# A minibinder against a Plasmodium COQ10 homolog

The binder covers a largely hydrophobic surface of the coenzyme Q-binding protein COQ10 homolog from Plasmodium yoelii yoelii, where strands, a helix and loops present aromatic and aliphatic side chains. All structures and binding effects here are computed, and none has been tested experimentally.

Target sequence: MIVGILPCKLAVNKIIKRRHSILLDKFMNSKEIIYRKNVDIICKNNIFFYTILNVDEYKHFLPYVTDSEITYKCDECFNADLQIENIFFKEKYKSIIKYKYPTTIMVSSHDTSLFYHLITEWDIKDKQNYINVNFYINFKVSSIHNIFI

Starting binder, 94 residues: DDEDDFDDLRDQMITRILDAERLLKRARRLAKRAGDGDGDDDDDDSVASLVRRLLAEEEDEEELLVEIVRNLVEVNILMIIMKAAILEREEEEQ

Structure prediction before any mutation:
Amino acid sequence: MIVGILPCKLAVNKIIKRRHSILLDKFMNSKEIIYRKNVDIICKNNIFFYTILNVDEYKHFLPYVTDSEITYKCDECFNADLQIENIFFKEKYKSIIKYKYPTTIMVSSHDTSLFYHLITEWDIKDKQNYINVNFYINFKVSSIHNIFI
Amino acid sequence: DDEDDFDDLRDQMITRILDAERLLKRARRLAKRAGDGDGDDDDDDSVASLVRRLLAEEEDEEELLVEIVRNLVEVNILMIIMKAAILEREEEEQ
Repeated sequence: MIVGILPCKLAVNKIIKRRHSILLDKFMNSKEIIYRKNVDIICKNNIFFYTILNVDEYKHFLPYVTDSEITYKCDECFNADLQIENIFFKEKYKSIIKYKYPTTIMVSSHDTSLFYHLITEWDIKDKQNYINVNFYINFKVSSIHNIFI
Repeated sequence: DDEDDFDDLRDQMITRILDAERLLKRARRLAKRAGDGDGDDDDDDSVASLVRRLLAEEEDEEELLVEIVRNLVEVNILMIIMKAAILEREEEEQ
């Protein structure tokens, strides 16, 4: 049974104005992007936290994730291999996940030709009747690849 | 109303998934046509407009990737929210 979905605006209308130095960006470096989202969710903290951590299940419910596997576990830390595939590209990458239950998940992704870096952080606060979720992502794409056919 | 909130969550997720799929399909079509010449239709769909401009200028493959990643992040966050909600309801139905 599919649970409800929040109405959404078109997510990507925040087009970053790029014209000001397009030529310089090509010769100097790729643009670094930071995106934050804060949302209140009526959900149990433990369920939400472990939904994020259960990377082995990503290939079953996240669109465009075609493979995902936890490859090494230690105390409050694990590695994962992920593959994304859509009509434009197919890319594998590795992630190091460090976490502190029930509040913090930090993901550092690497070994990919698409990104110079890709860092994700989740911060979850339990608020009696709901959770407050802070999401952060910082990435810098590689400008040296022709990712489109 | 819990039922109204649930329906709103479902509707938003469906919309975001459909937008992500439309974005990716539009990006693919525009990438295919980059060598044909210029489509000069400037729609209010800001993502499609960005893709067309990036492909026409060839210097903007990076910006197209950025916009695809941003859109996928939004979809993934919503899908994680939906998955967690499903798991919580399944636990309550035990």

Helix 3 of the binder initially runs from target K31 to K44, while helix 1 meets target Y64 and F88. Each mutant is compared with the baseline, the best design up to that point.

## The N-terminal region and helix 3

With F6W and I86E, the binder is predicted to bind as before. Neither position holds a steady target contact before or after editing, although the binder repositions.

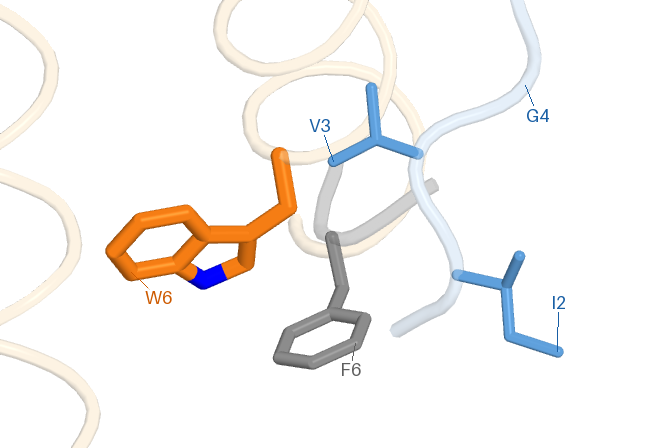
F6W near target I2, V3 and G4, with the old side chain gray, the new one orange and target residues blue. Throughout, dashed lines are the polar contacts of just the one model drawn; a bond that most other predictions lack is treated as absent in the text.

By the model's reckoning, the L9F/R89W mutant is about as good a binder as the baseline. Both positions acquire contacts as the binder moves, F9 with target V12 and W89 with target L6 and C8, so added hydrophobic contact alone appears insufficient.

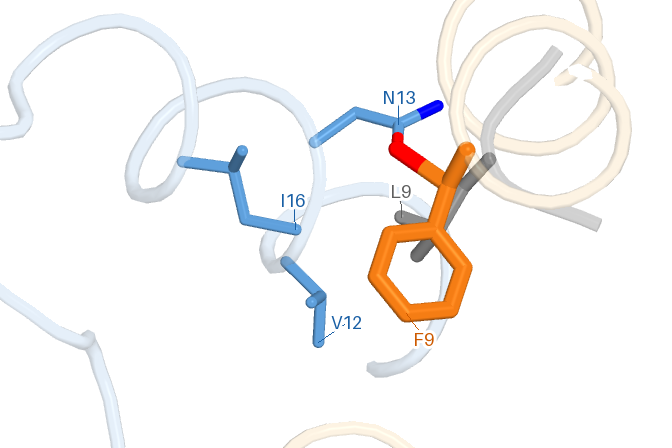
L9F near target V12, N13 and I16, with the old binder overlaid on the new pose.

For E21N with I77L, predicted binding persists essentially unchanged. N21 hydrogen-bonds to target Y64, which E21 only grazes. In a shifted pose, L77 keeps isoleucine's contact with target K37 and exchanges F135 for W122.

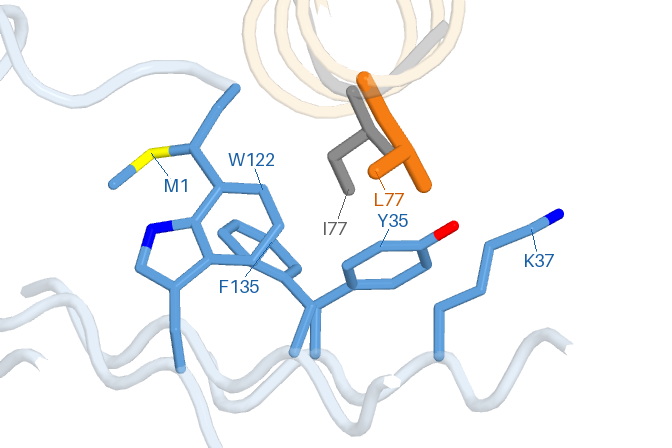
I77L among target Y35, K37, W122 and F135.

E3I with I77T gives a better predicted binder, and both edits enter the baseline. Unlike the glutamate, I3 settles against target D40, I41, I42 and Y130. The binder repositions, and its D4 forms a backbone hydrogen bond with target D40. The smaller T77 leaves target K37 and touches W122 and F135. The N-terminal attachment plausibly outweighs the loss of binder E74's salt bridge to target K37, but neither edit is tested alone.

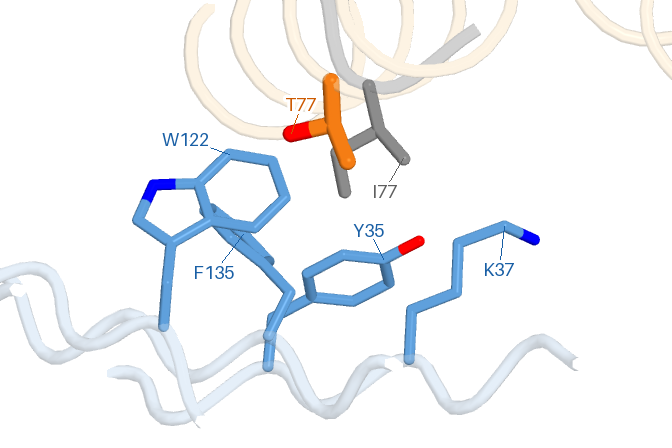
I77T among target Y35, K37, W122 and F135.

## Helix 2 and the target's aromatic residues

The computed outcome of V47I with E74Q is negative for binding. I47 retains target F89 and E91 and exchanges L114 for S113, while Q74 loses glutamate's contact with target Y35. Binder D4 and Q12 also lose contacts with the target strand. Either edit could be responsible.

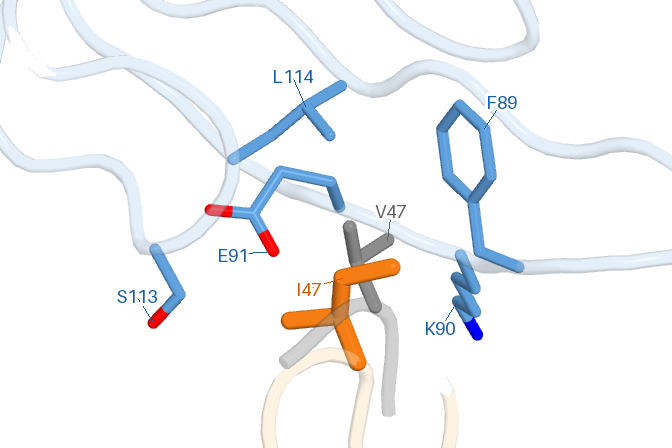
V47I beside target F89, E91, S113 and L114.

Carrying V69Y and I80T, the binder is expected to bind about as readily as before. Y69 adds target F89, L114 and V141 to valine's partners, F115 and F139. The shorter T80 keeps target W122 but loses F61 and L62. Gain and loss may offset each other.

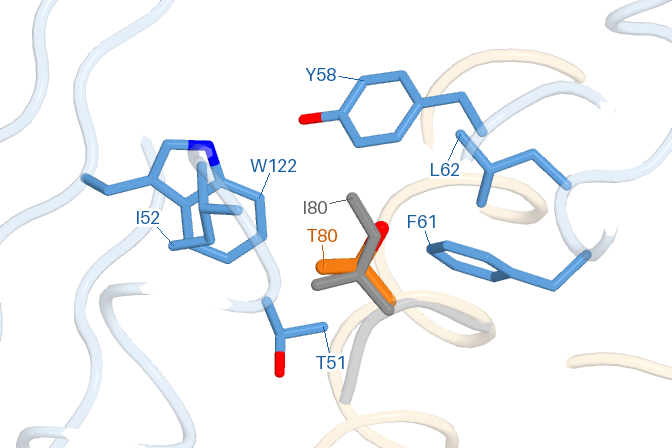
I80T near target F61, L62 and W122.

The model rates the A20T/E88H mutant a stronger binder, and it becomes the baseline. T20 rests against target Y64, which alanine scarcely reaches. H88 preserves the hydrogen bond to the target K44 backbone and the contact with C43, trading I47 for I42. Binder V66 and V69 also gain target V141. Closer packing may explain the improvement, though the edits' shares are unresolved.

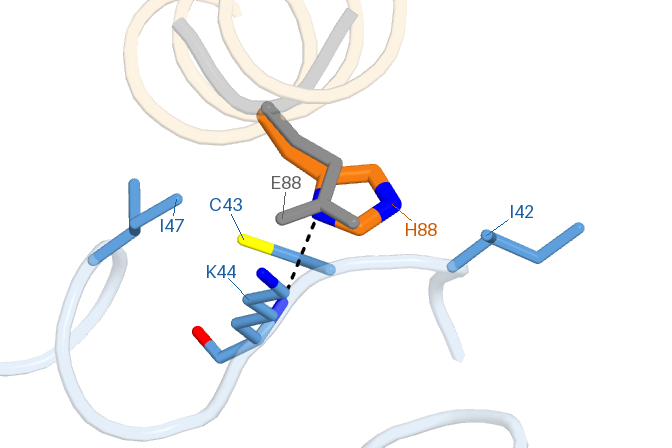
E88H beside target I42, C43, K44 and I47.

For L24T with R70V, predicted binding deteriorates sharply. L24 spans target Y64, N86, I87 and F88; T24 keeps F88 and hydrogen-bonds to N86 but loses Y64 and I87. V70 touches target F139, as arginine does. The binder shifts, and its D4 loses the backbone pairing with target D40. A small polar residue probably fills leucine's site poorly, although R70V may contribute.

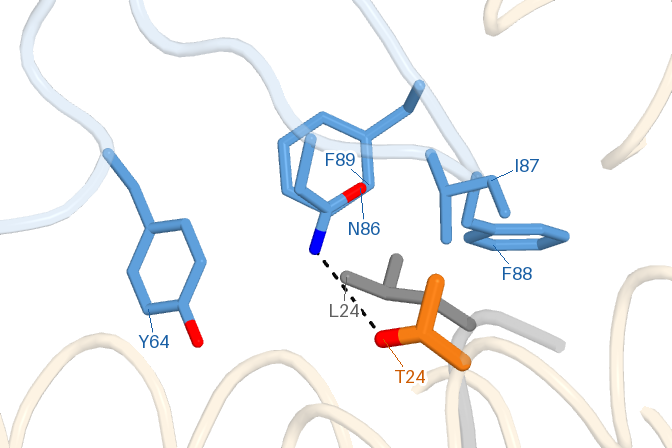
L24T among target Y64, N86, I87 and F88.

## The loops and flanking helix positions

D38A with K83R brings no appreciable change in predicted binding. Binder position 38 stays free of steady contacts. R83 lies against target T51 and F61 just as lysine does, consistent with their similarly long side chains.

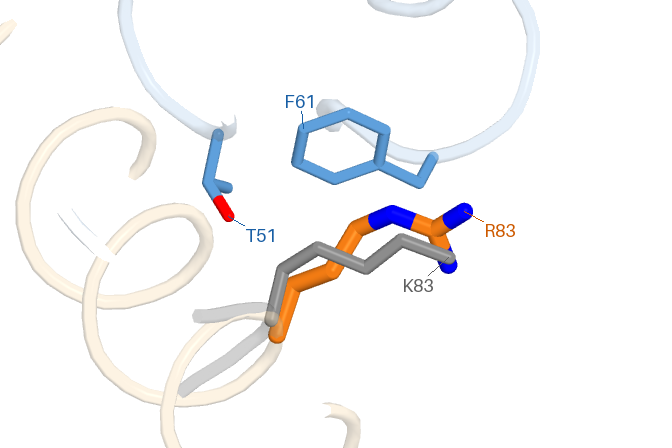
K83R beside target T51 and F61.

The computed result for D4L with E59K is flat. L4 loses aspartate's side-chain hydrogen bond to target D40 but retains the backbone pairing and the V39 contact, suggesting that the carboxylate is dispensable. K59 adds a hydrogen bond from its backbone to target K26, where glutamate has no steady contact.

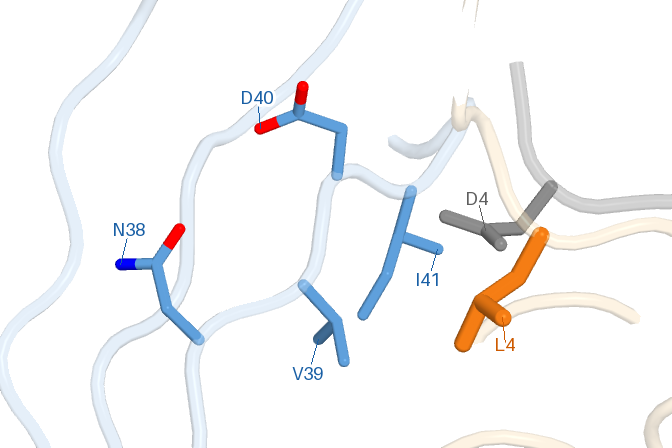
D4L beside target N38, V39, D40 and I41.

With K25F and L65M, the binder is predicted to engage the target as before. F25 touches target I87, as lysine does, and position 65 moves from target V141 to F88, swapping one hydrophobic partner for another.

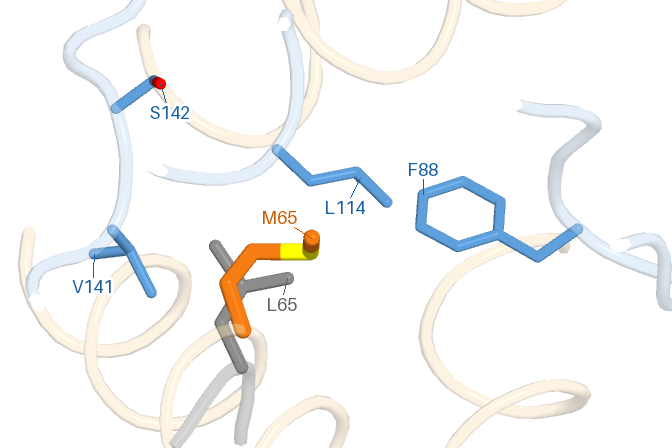
L65M near target F88, L114 and V141.

In the model, the I17V/L50Y mutant roughly matches the baseline. Binder position 17 remains marginal beside target Y64. Y50 loses leucine's contacts with target F88 and F89 as the binder moves. New contacts, binder L65 with target I147 and binder I81 with target V39, may compensate.

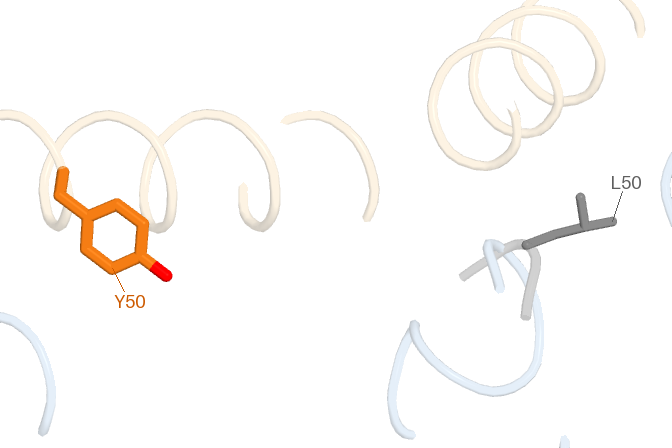
L50Y, with the old binder overlaid on the new pose and no target residue close enough to draw.

For I3V with D4M, binding probably stays level. V3 retains target D40 and I42, exchanging Y130 for I41, and M4 preserves the backbone pairing with target D40. A smaller branched hydrophobic residue apparently suffices at position 3.

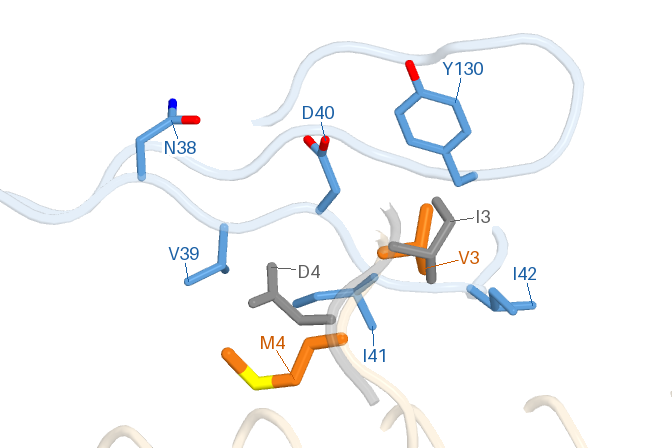
I3V and D4M along target V39, D40, I41 and I42, near Y130.

V51I with N76Q yields no clear change in modeled binding. I51 reaches target I147, where valine has no steady partner, and Q76 keeps asparagine's contact with target L62. Both conservative extensions appear to be accommodated.

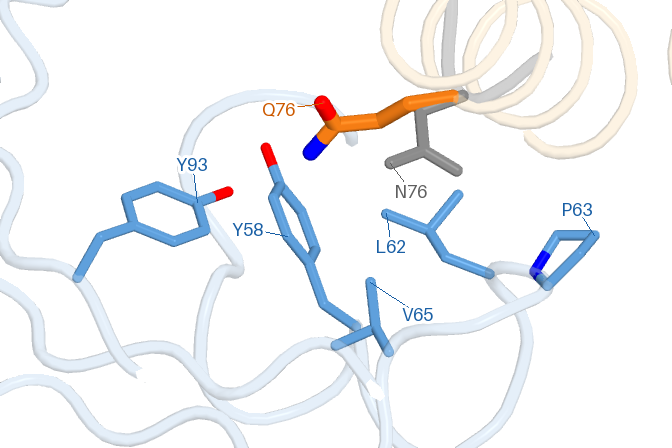
N76Q near target Y58, L62 and P63.

## Helix 3 and the target's strands and loops

Against the baseline, I68K with E74D is computed to be strongly negative for binding. K68 still touches target F88 but brings a charge to a hydrophobic site. The shorter D74 keeps the hydrogen bond to target Y35 without lying against it. The binder shifts, and its T20 and E21 lose target Y64. Burying the lysine could be costly, though E74D cannot be excluded.

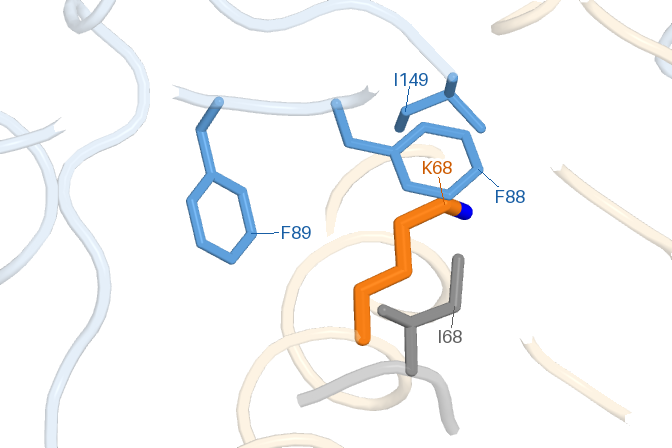
I68K near target F88, F89 and I149.

Given D4E and I17V, the binder is expected to bind much as before. E4 loses target V39 and the side-chain hydrogen bond, yet its backbone still pairs with target D40. V17, like isoleucine, only brushes target Y64.

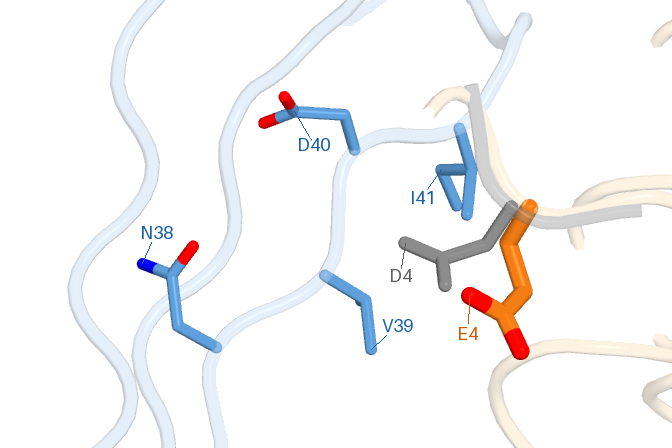
D4E beside target N38, V39, D40 and I41.

By the model's estimate, the E21R/M79Q mutant is on a par with the baseline. R21 gives up glutamate's hydrogen bond and close contact with target Y64. Q79 retains methionine's partners, target F61, L62 and P63, and adds a hydrogen bond to the F61 backbone, which may balance the loss.

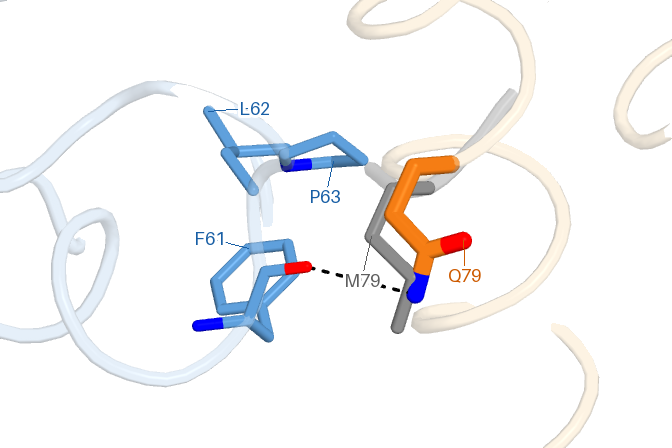
M79Q against target F61, L62 and P63.

For E62V with V66T, predicted binding is about unchanged. In a shifted pose, position 62 moves from target V141 to F27, while T66 keeps target I33 but loses F139 and V141. Binder E74 also loses its hydrogen bond to target Y35. The contacts do not explain why these losses are tolerated.

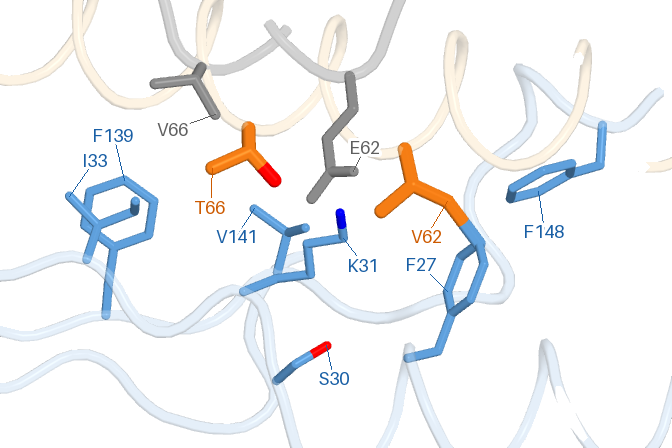
E62V and V66T near target F27, I33, F139 and V141.

## The interface as a whole

The best design carries E3I, A20T, I77T and E88H. It is predicted to bind far better than the starting binder, with a confidently modeled interface.

Final sequence: DDIDDFDDLRDQMITRILDTERLLKRARRLAKRAGDGDGDDDDDDSVASLVRRLLAEEEDEEELLVEIVRNLVEVNTLMIIMKAAILHREEEEQ

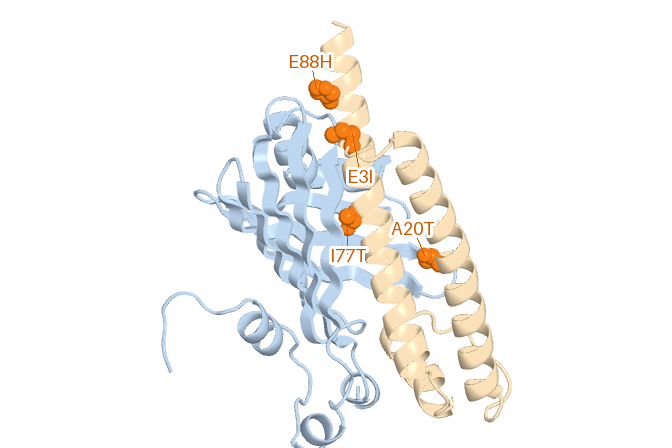
The final complex, with the target pale blue, the binder pale orange and side chains that differ from the start as orange spheres.

The predictions favor a largely hydrophobic helix 3 face: binder V66, V69 and V73 against target F139, V141 and F135, and binder I80, I81 and A84 against target F61, W122 and F48. They also favor a branched hydrophobic residue at binder position 3 beside target I42, with the backbone of position 4 paired to target D40; aspartate, leucine, methionine and glutamate all serve at position 4. Binder T20 beside target Y64, T77 against target W122 and F135, and H88 at the target I42–K44 loop complete the preferred set, although each is supported only as part of a pair.

Around target F88, the predictions favor keeping binder L24 and I68 hydrophobic, and they favor retaining E74 beside target Y35. The combinations to avoid are L24T/R70V and I68K/E74D, which sharply weaken predicted binding, and V47I/E74Q, which weakens it less. Extra hydrophobic bulk at peripheral binder positions such as 6, 9 and 89 offers no predicted benefit.